The starting design was an 81-residue minibinder with two helices, modelled against the flagellar protein FliT from Chloroflexota.

Target sequence, possibly a single domain: MKSWVDLGRYNCDQLRSLVSDLLKRVEELEKDITLQRGTPAGIREAYSITKRMQSDWEQIDRMELTIQKQSEYIGMLAEHIQKLSIILEEHGLGDYAPKF

Starting binder: SEERRRRRERIERQVRELNERTEREMKALFERYERAQARVRKATDPEEKERALEEVRAAQLAMVRVLRRFLRELLELLDQL

The two are predicted to dock like this:
């Protein structure tokens, strides 16, 4: 892959491909977050008939760890998207990149 | 050509507007995310912490959806060049 600095001349096809790849990564992350829901209160009540007090903190710790990993990945994607804005500026397509 | 230049200028305006909207939405969502994380840190019982973590997860999902919309709309604009 060419470096971002060395490619100060991205053509439109290369830019579209980069945006499409990022879109696929974001869609995969959305799916991962959706599927990793914490236990709903009603399900917890039914689930916890015998284990409620012993497992509550363990489940919460696992949920927190998952959320932390997803936060790191969101940050990485946001950083890549900001670098994309630099490329857009070089092509005259945006003089203002989104900042998060 | 003059027509091609006008089309590029229109698309440049639309990309700038998309960037500004995305920035506003992401800033608001980062504030929501940080408030939820502060609640997680302050929680003293499992049910309170779980509710706070669900709020963090909801903010994460909203941020990812804004990024998805940004990339999808950007791709559509690039296809018009």
């Amino acid at each position: 892959m060419k470096s971002w600095v060395d490619l100060g001349r991205y053509n439109c096809d290369q830019l579209r491909s980069l945006v499409s790849d990022l879109l696929k990564r974001v869609e995969e992350l959305e799916k991962d977050i959706t599927l990793q829901r914490g236990t709903p209160a009603g399900i917890r009540e039914a689930y916890s008939i015998t284990k409620r007090m012993q497992s509550d903190w363990e489940q919460i710790d696992r949920m927190e760890l998952t959320i932390q990993k997803q936060s790191e990945y969101i940050g990485m994607l946001a950083e890549h998207i900001q670098k994309l804005s630099i490329i857009l500026e070089e092509h005259g397509l945006g003089d203002y990149a989104p900042k998060f | 050509s003059e027509e091609r230049r006008r089309r590029r200028e229109r698309i440049e305006r639309q990309v700038r507007e998309l960037n500004e909207r995305t920035e506003r939405e992401m800033k608001a969502l980062f504030e929501r995310y940080e408030r939820a994380q502060a609640r997680v840190r302050k929680a003293t019982d499992p049910e309170e912490k779980e509710r706070a973590l669900e709020e963090v997860r909801a903010a994460q999902l909203a941020m990812v959806r804004v990024l998805r919309r940004f990339l999808r709309e950007l791709l559509e604009l690039l296809d018009q060049l």

The binder's second helix lay along the target's helices, presenting hydrophobic side chains flanked by salt bridges. Its first helix mainly followed the target's C-terminal stretch, from His91 to Phe100. All structures and binding effects described here, however plausible, were computed rather than measured. Each step made substitutions in the template, meaning the best binder so far, and was compared with it.

## Step 1: Q60N

Binder Gln60, in the second helix, hydrogen-bonded to target Ser71 and the Ile67 backbone and rested against Ile74. Shortening it was predicted to be advantageous, and Q60N entered the template. Asparagine gave up the backbone bond but kept the other contacts and packed against Ser71, suggesting that a shorter amide fitted this spot more snugly.

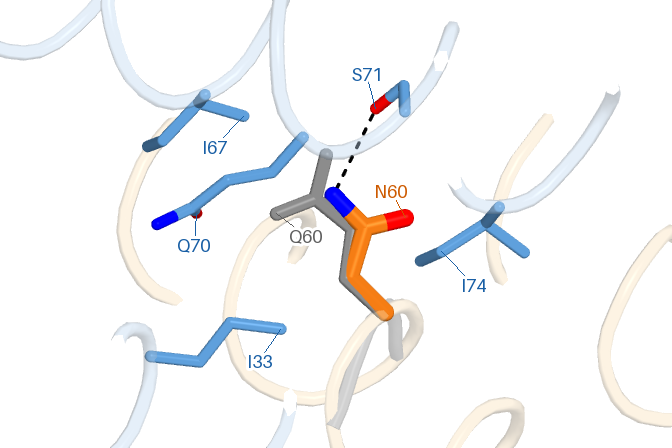
Q60N beside target Ile67, Ser71 and Ile74, with the old side chain in gray, the new one in orange and target residues in blue. Only one of the repeated predictions is pictured each time, with dashes for its possible hydrogen bonds; the description keeps to bonds found in a majority of the models.

## Step 2: L71K

Binder Leu71 sat among target Val19, Leu22, Leu23, Val26 and Ile81. Lysine was predicted to be tolerated, though it was not adopted. The binder shifted, leaving the lysine just grazing target His80 and rearranging the first helix's contacts. The new pose may have offset the lost packing, so this was no evidence that the hydrophobic patch accepted a charge.

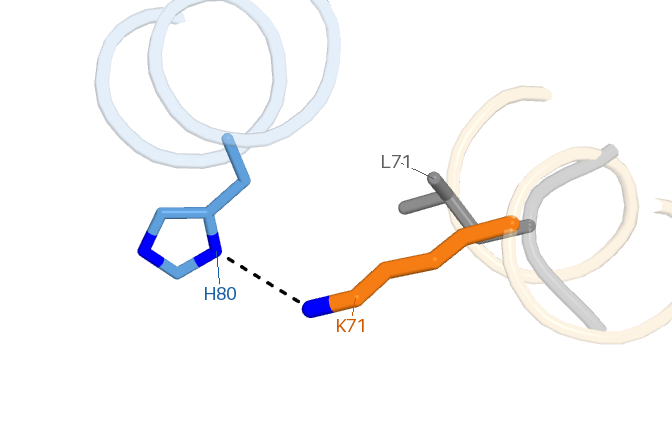
L71K near target His80, with the old binder superimposed on the new pose.

## Step 3: E54D

Binder Glu54 leaned on target Met63 from the second helix. Aspartate made no real difference to the score, and the template stood. The shorter acid hardly reached Met63, which suggested that this contact mattered little.

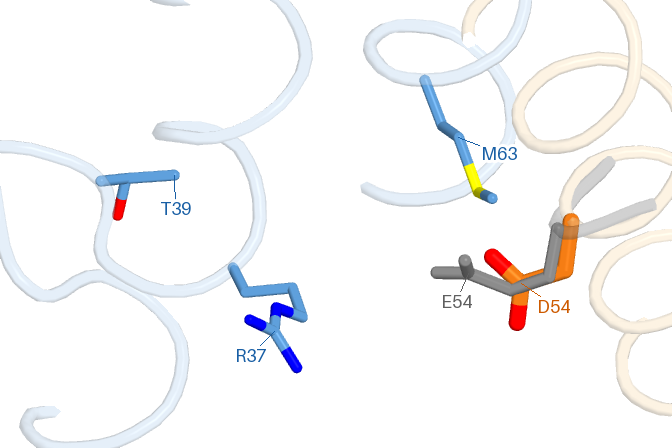
E54D with target Arg37, Thr39 and Met63.

## Step 4: L75F

Late in the second helix, binder Leu75 touched target Arg16 and Val19. The phenylalanine variant was inferior by the score. Its ring kept both partners and added target Ser20, while binder Arg68 shifted its contacts from target Glu30 toward Glu27. The added bulk may have disturbed the neighbouring fit.

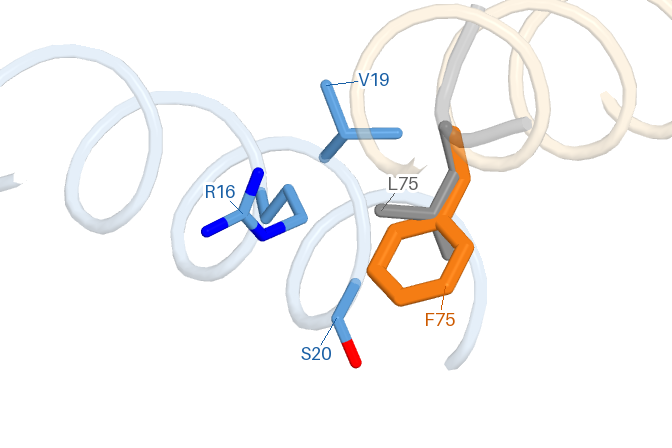
L75F with target Arg16, Val19 and Ser20.

## Step 5: R57K

Binder Arg57 lay against target Ile33 and Ile67. With lysine the score held level, and arginine stayed. Lysine reached both isoleucines as well as target Gln36, so either long side chain seemed able to supply the packing.

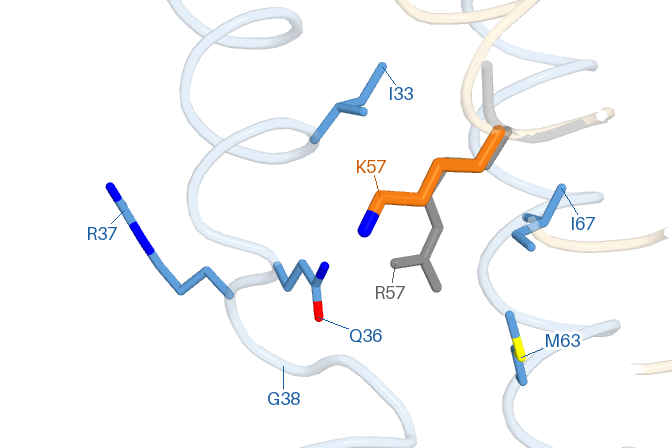
R57K among target Ile33, Gln36, Arg37 and Ile67.

## Step 6: K49W

Early in the second helix, binder Lys49 packed against target Trp57 and Ile60 and formed a salt bridge with Glu64. Tryptophan was predicted to be severely damaging. It retained the packing, touched target Asp61 and hydrogen-bonded to Glu64, but the charge pairing was gone. A large neutral ring probably suited this acidic patch much less than a flexible cation.

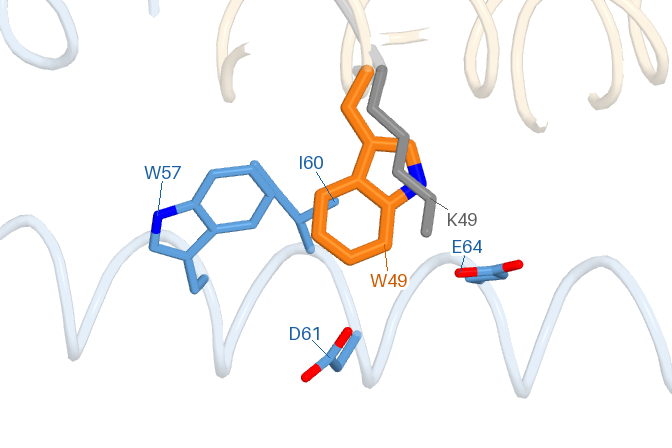
K49W with target Trp57, Ile60, Asp61 and Glu64.

## Step 7: V64I/L67F/L71V

On the binder's hydrophobic face, Val64 touched target Val26, Leu29, Glu30 and Ile74. Binder Leu67 met target Ile81 and Phe100, and binder Leu71 filled the patch around target Leu22. Together the substitutions were inferior by the score. The new phenylalanine reached more of the target, but the isoleucine lost target Ile74 and the valine lost Val26 and Ile81. Poorer packing at those two positions was plausible, although no single substitution could be blamed.

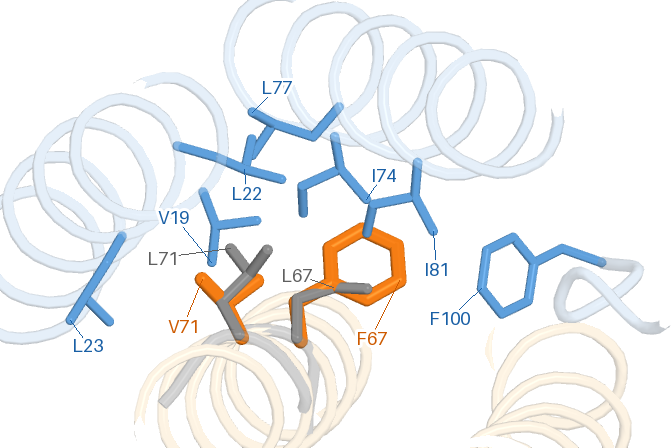
L67F/L71V with target Val19, Leu22, Leu23, Leu77, Ile81 and Phe100.

## Step 8: R8H/E12S/N19S

In the binder's first helix, Arg8 and Asn19 hydrogen-bonded to the target backbone at His91 and Tyr96, respectively, while Glu12 lay against target Gly92 and Leu93. This combination proved superior by the score, and all three substitutions were carried forward. Binder His8 packed against Gly92 and Leu93, Ser12 bonded to the backbone of target Gly92 and Gly94, and Ser19 had no lasting contact. Shorter side chains may have let the loop settle closer, though their separate contributions were unresolved.

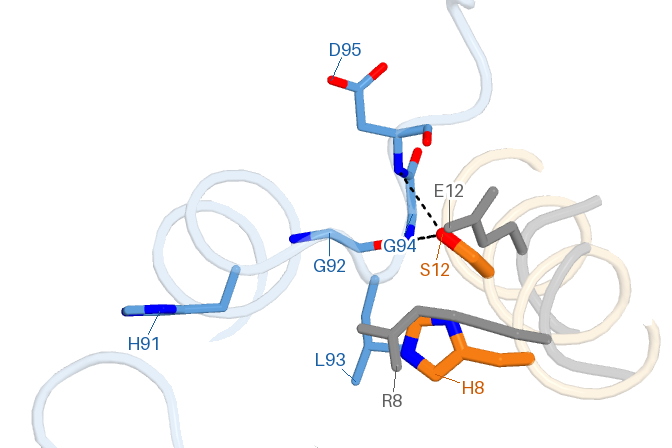
R8H/E12S along the target stretch from His91 to Asp95.

## Step 9: A58Q

Binder Ala58, in the second helix, had no stable partner on the target. Glutamine was predicted to be neutral and was not kept. It found no partner either, consistent with a position outside the interface.

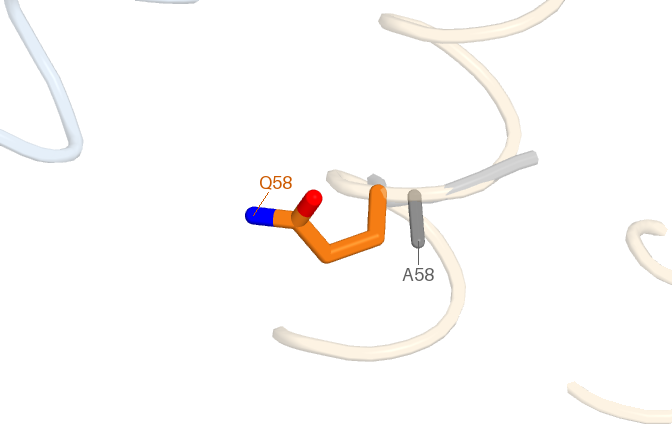
A58Q, with no target residue near enough to draw.

## Step 10: V15I

Binder Val15 touched Gly94 in the target's loop. Isoleucine left the score essentially unchanged, so valine remained. The larger side chain also reached target Leu93, apparently too small a gain to matter.

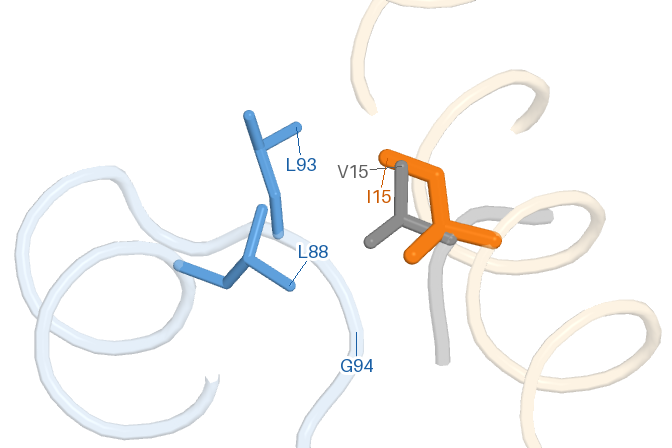
V15I with target Leu88, Leu93 and Gly94.

## Step 11: L71I

Binder Leu71 still contacted target Val19, Leu22, Leu23, Val26 and Ile81. Its isomer was far inferior by the score. Isoleucine lost Val26, and on the other helix binder Ser12 lost its hydrogen bonds to the target loop. Branching near the backbone, shared with the valine of step 7, may have fitted poorly here and unsettled the wider interface. Lysine had also lost Val26, but in a different pose.

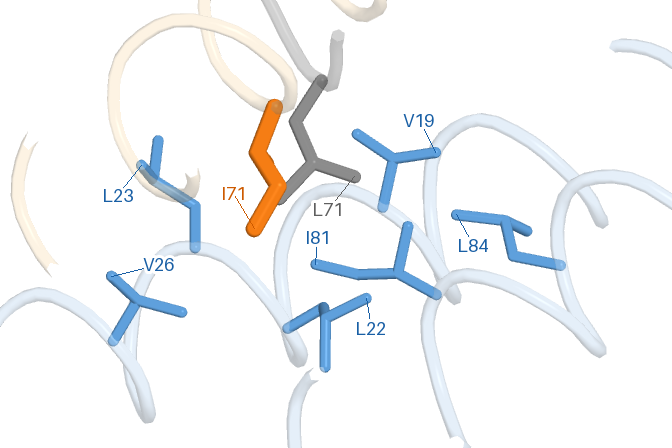
L71I among target Val19, Leu22, Leu23, Val26 and Ile81.

## Step 12: L78E

Near the binder's C terminus, Leu78 rested on target Trp4 and Leu15. Glutamate was predicted to be damaging. It left both residues for a salt bridge with target Arg16, which probably did not repay the lost hydrophobic contact.

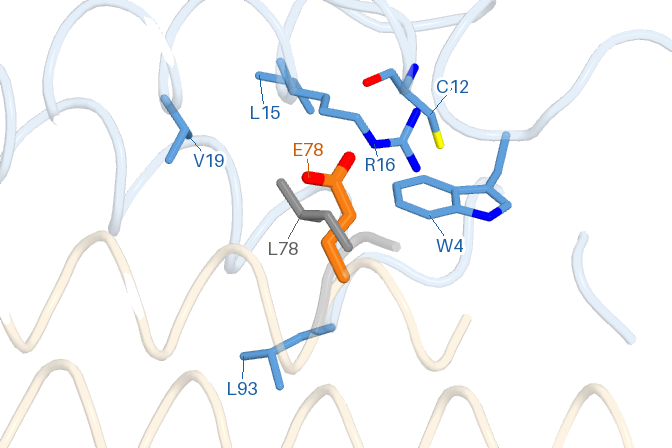
L78E with target Trp4, Leu15 and Arg16.

## Step 13: P46R/E50R/D79N

Binder Pro46 touched target Asp56 and Trp57, while binder Glu50 paired with target Arg44 and lay against Ile60 and Met63. At the helix's other end, binder Asp79 paired with target Arg16. The set was predicted to be tolerated but was not adopted. Both salt bridges disappeared, and both new arginines packed against Ile60. Either those bridges were dispensable or gains and losses cancelled.

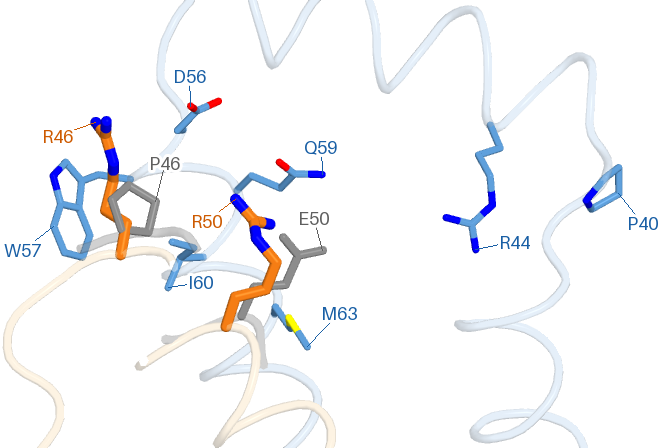
P46R/E50R with target Arg44, Asp56, Trp57, Ile60 and Met63.

## Step 14: L67Y

In this template, binder Leu67 contacted target Ile81. Tyrosine was neither superior nor inferior by the score, and leucine stayed. The ring added target Val26 and Ala78, suggesting room for an aromatic group but little reward for one.

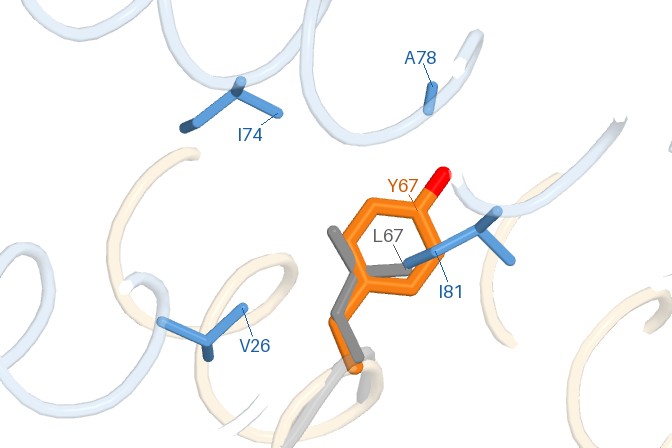
L67Y with target Val26, Ile74, Ala78 and Ile81.

## Step 15: E20I

Binder Glu20, in the first helix, made no persistent contact with the target. Isoleucine was predicted to be advantageous and joined the template. It packed against target Tyr96, which also gained a hydrogen bond from binder Glu23, while binder Arg16 moved from that tyrosine to a salt bridge with target Asp95. A hydrophobic support for the ring probably helped organize these contacts.

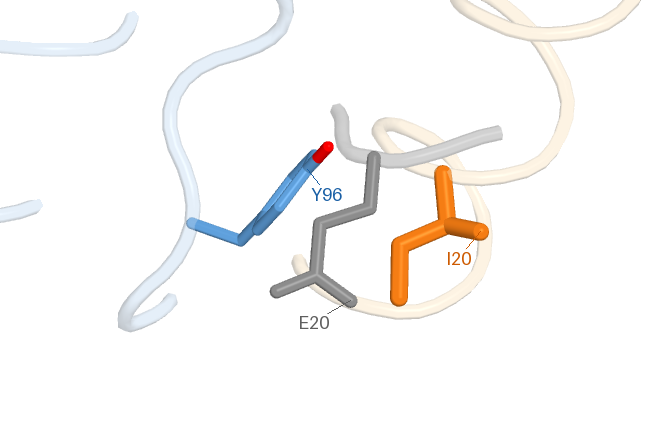
E20I beside target Tyr96.

## Step 16: I20V/E50V/L61R

Binder Ile20 supported target Tyr96, binder Glu50 touched target Ile60 and Met63, and binder Leu61 met target Ile33. Changing all three was predicted to be damaging. Each kept a partner, but the valine at 50 lost Met63, and binder Glu23 lost its hydrogen bonds to target Tyr96 and the Lys99 backbone. A looser hold on the loop may have contributed, though the responsible substitution was not isolated.

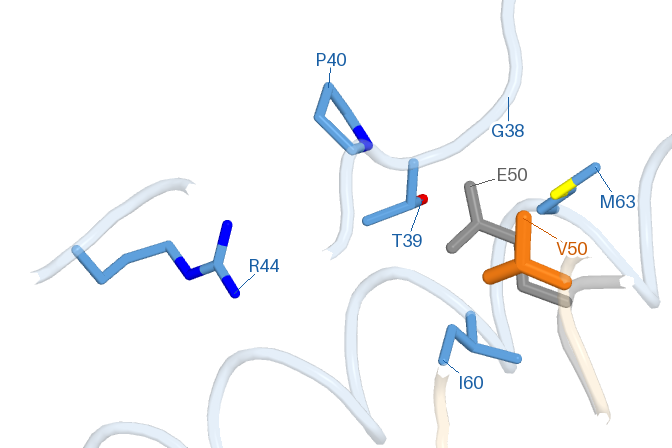
E50V with target Arg44, Ile60 and Met63.

## Step 17: Y33F

Binder Tyr33 lay against target Ser71 from the first helix. Removing its hydroxyl was predicted to be tolerated, and the template was unchanged. Phenylalanine packed in the same place, and the hydroxyl was probably expendable because its hydrogen bond to Ser71 had already gone in step 1.

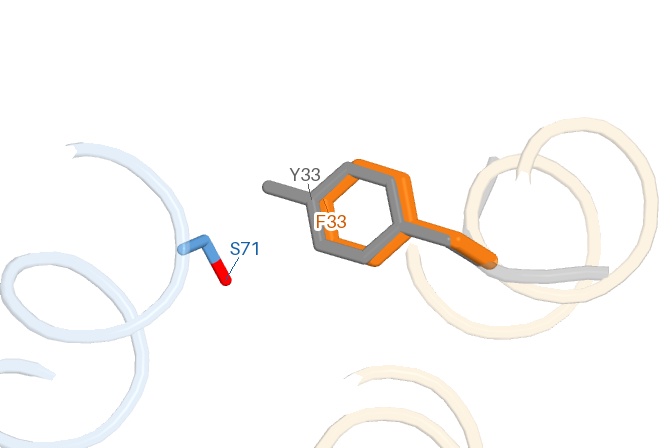
Y33F beside target Ser71.

## The final design and its lessons

The best design carried R8H/E12S/N19S/E20I/Q60N. It was far superior to the start by the score, and its interface was predicted with confidence.

Final binder: SEERRRRHERISRQVRELSIRTEREMKALFERYERAQARVRKATDPEEKERALEEVRAANLAMVRVLRRFLRELLELLDQL

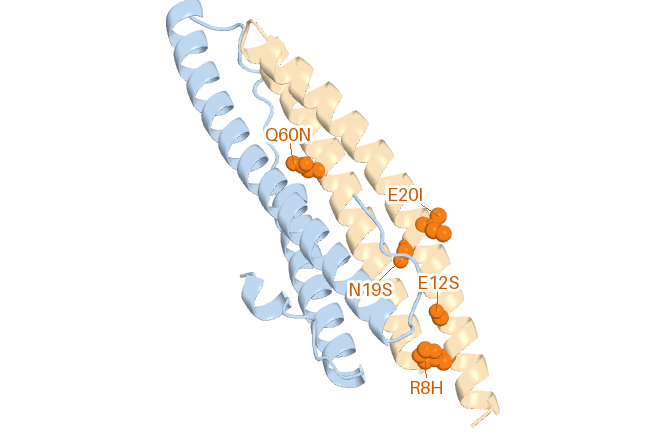
The final complex, with the target in pale blue, the binder in pale orange and side chains that differ from the start as orange spheres.

Against the target's helices, the predictions favored a hydrophobic binder face built from Val64, Leu67, Leu71, Leu75 and Leu78. Leucine was preferred to isoleucine at 71, phenylalanine at 75 and glutamate at 78, whereas 67 also accepted tyrosine. Along the same helix, they favored a short amide at binder position 60 for target Ser71 and lysine at 49 for target Glu64.

Against the target's C-terminal loop, they favored binder His8, Ser12 and Ser19 as a set, with isoleucine at 20 supporting target Tyr96. Binder positions 15, 33, 54 and 57 accepted conservative changes without gain. The predictions argued most strongly against a bulky neutral ring at binder position 49 and a side chain branched near the backbone at 71.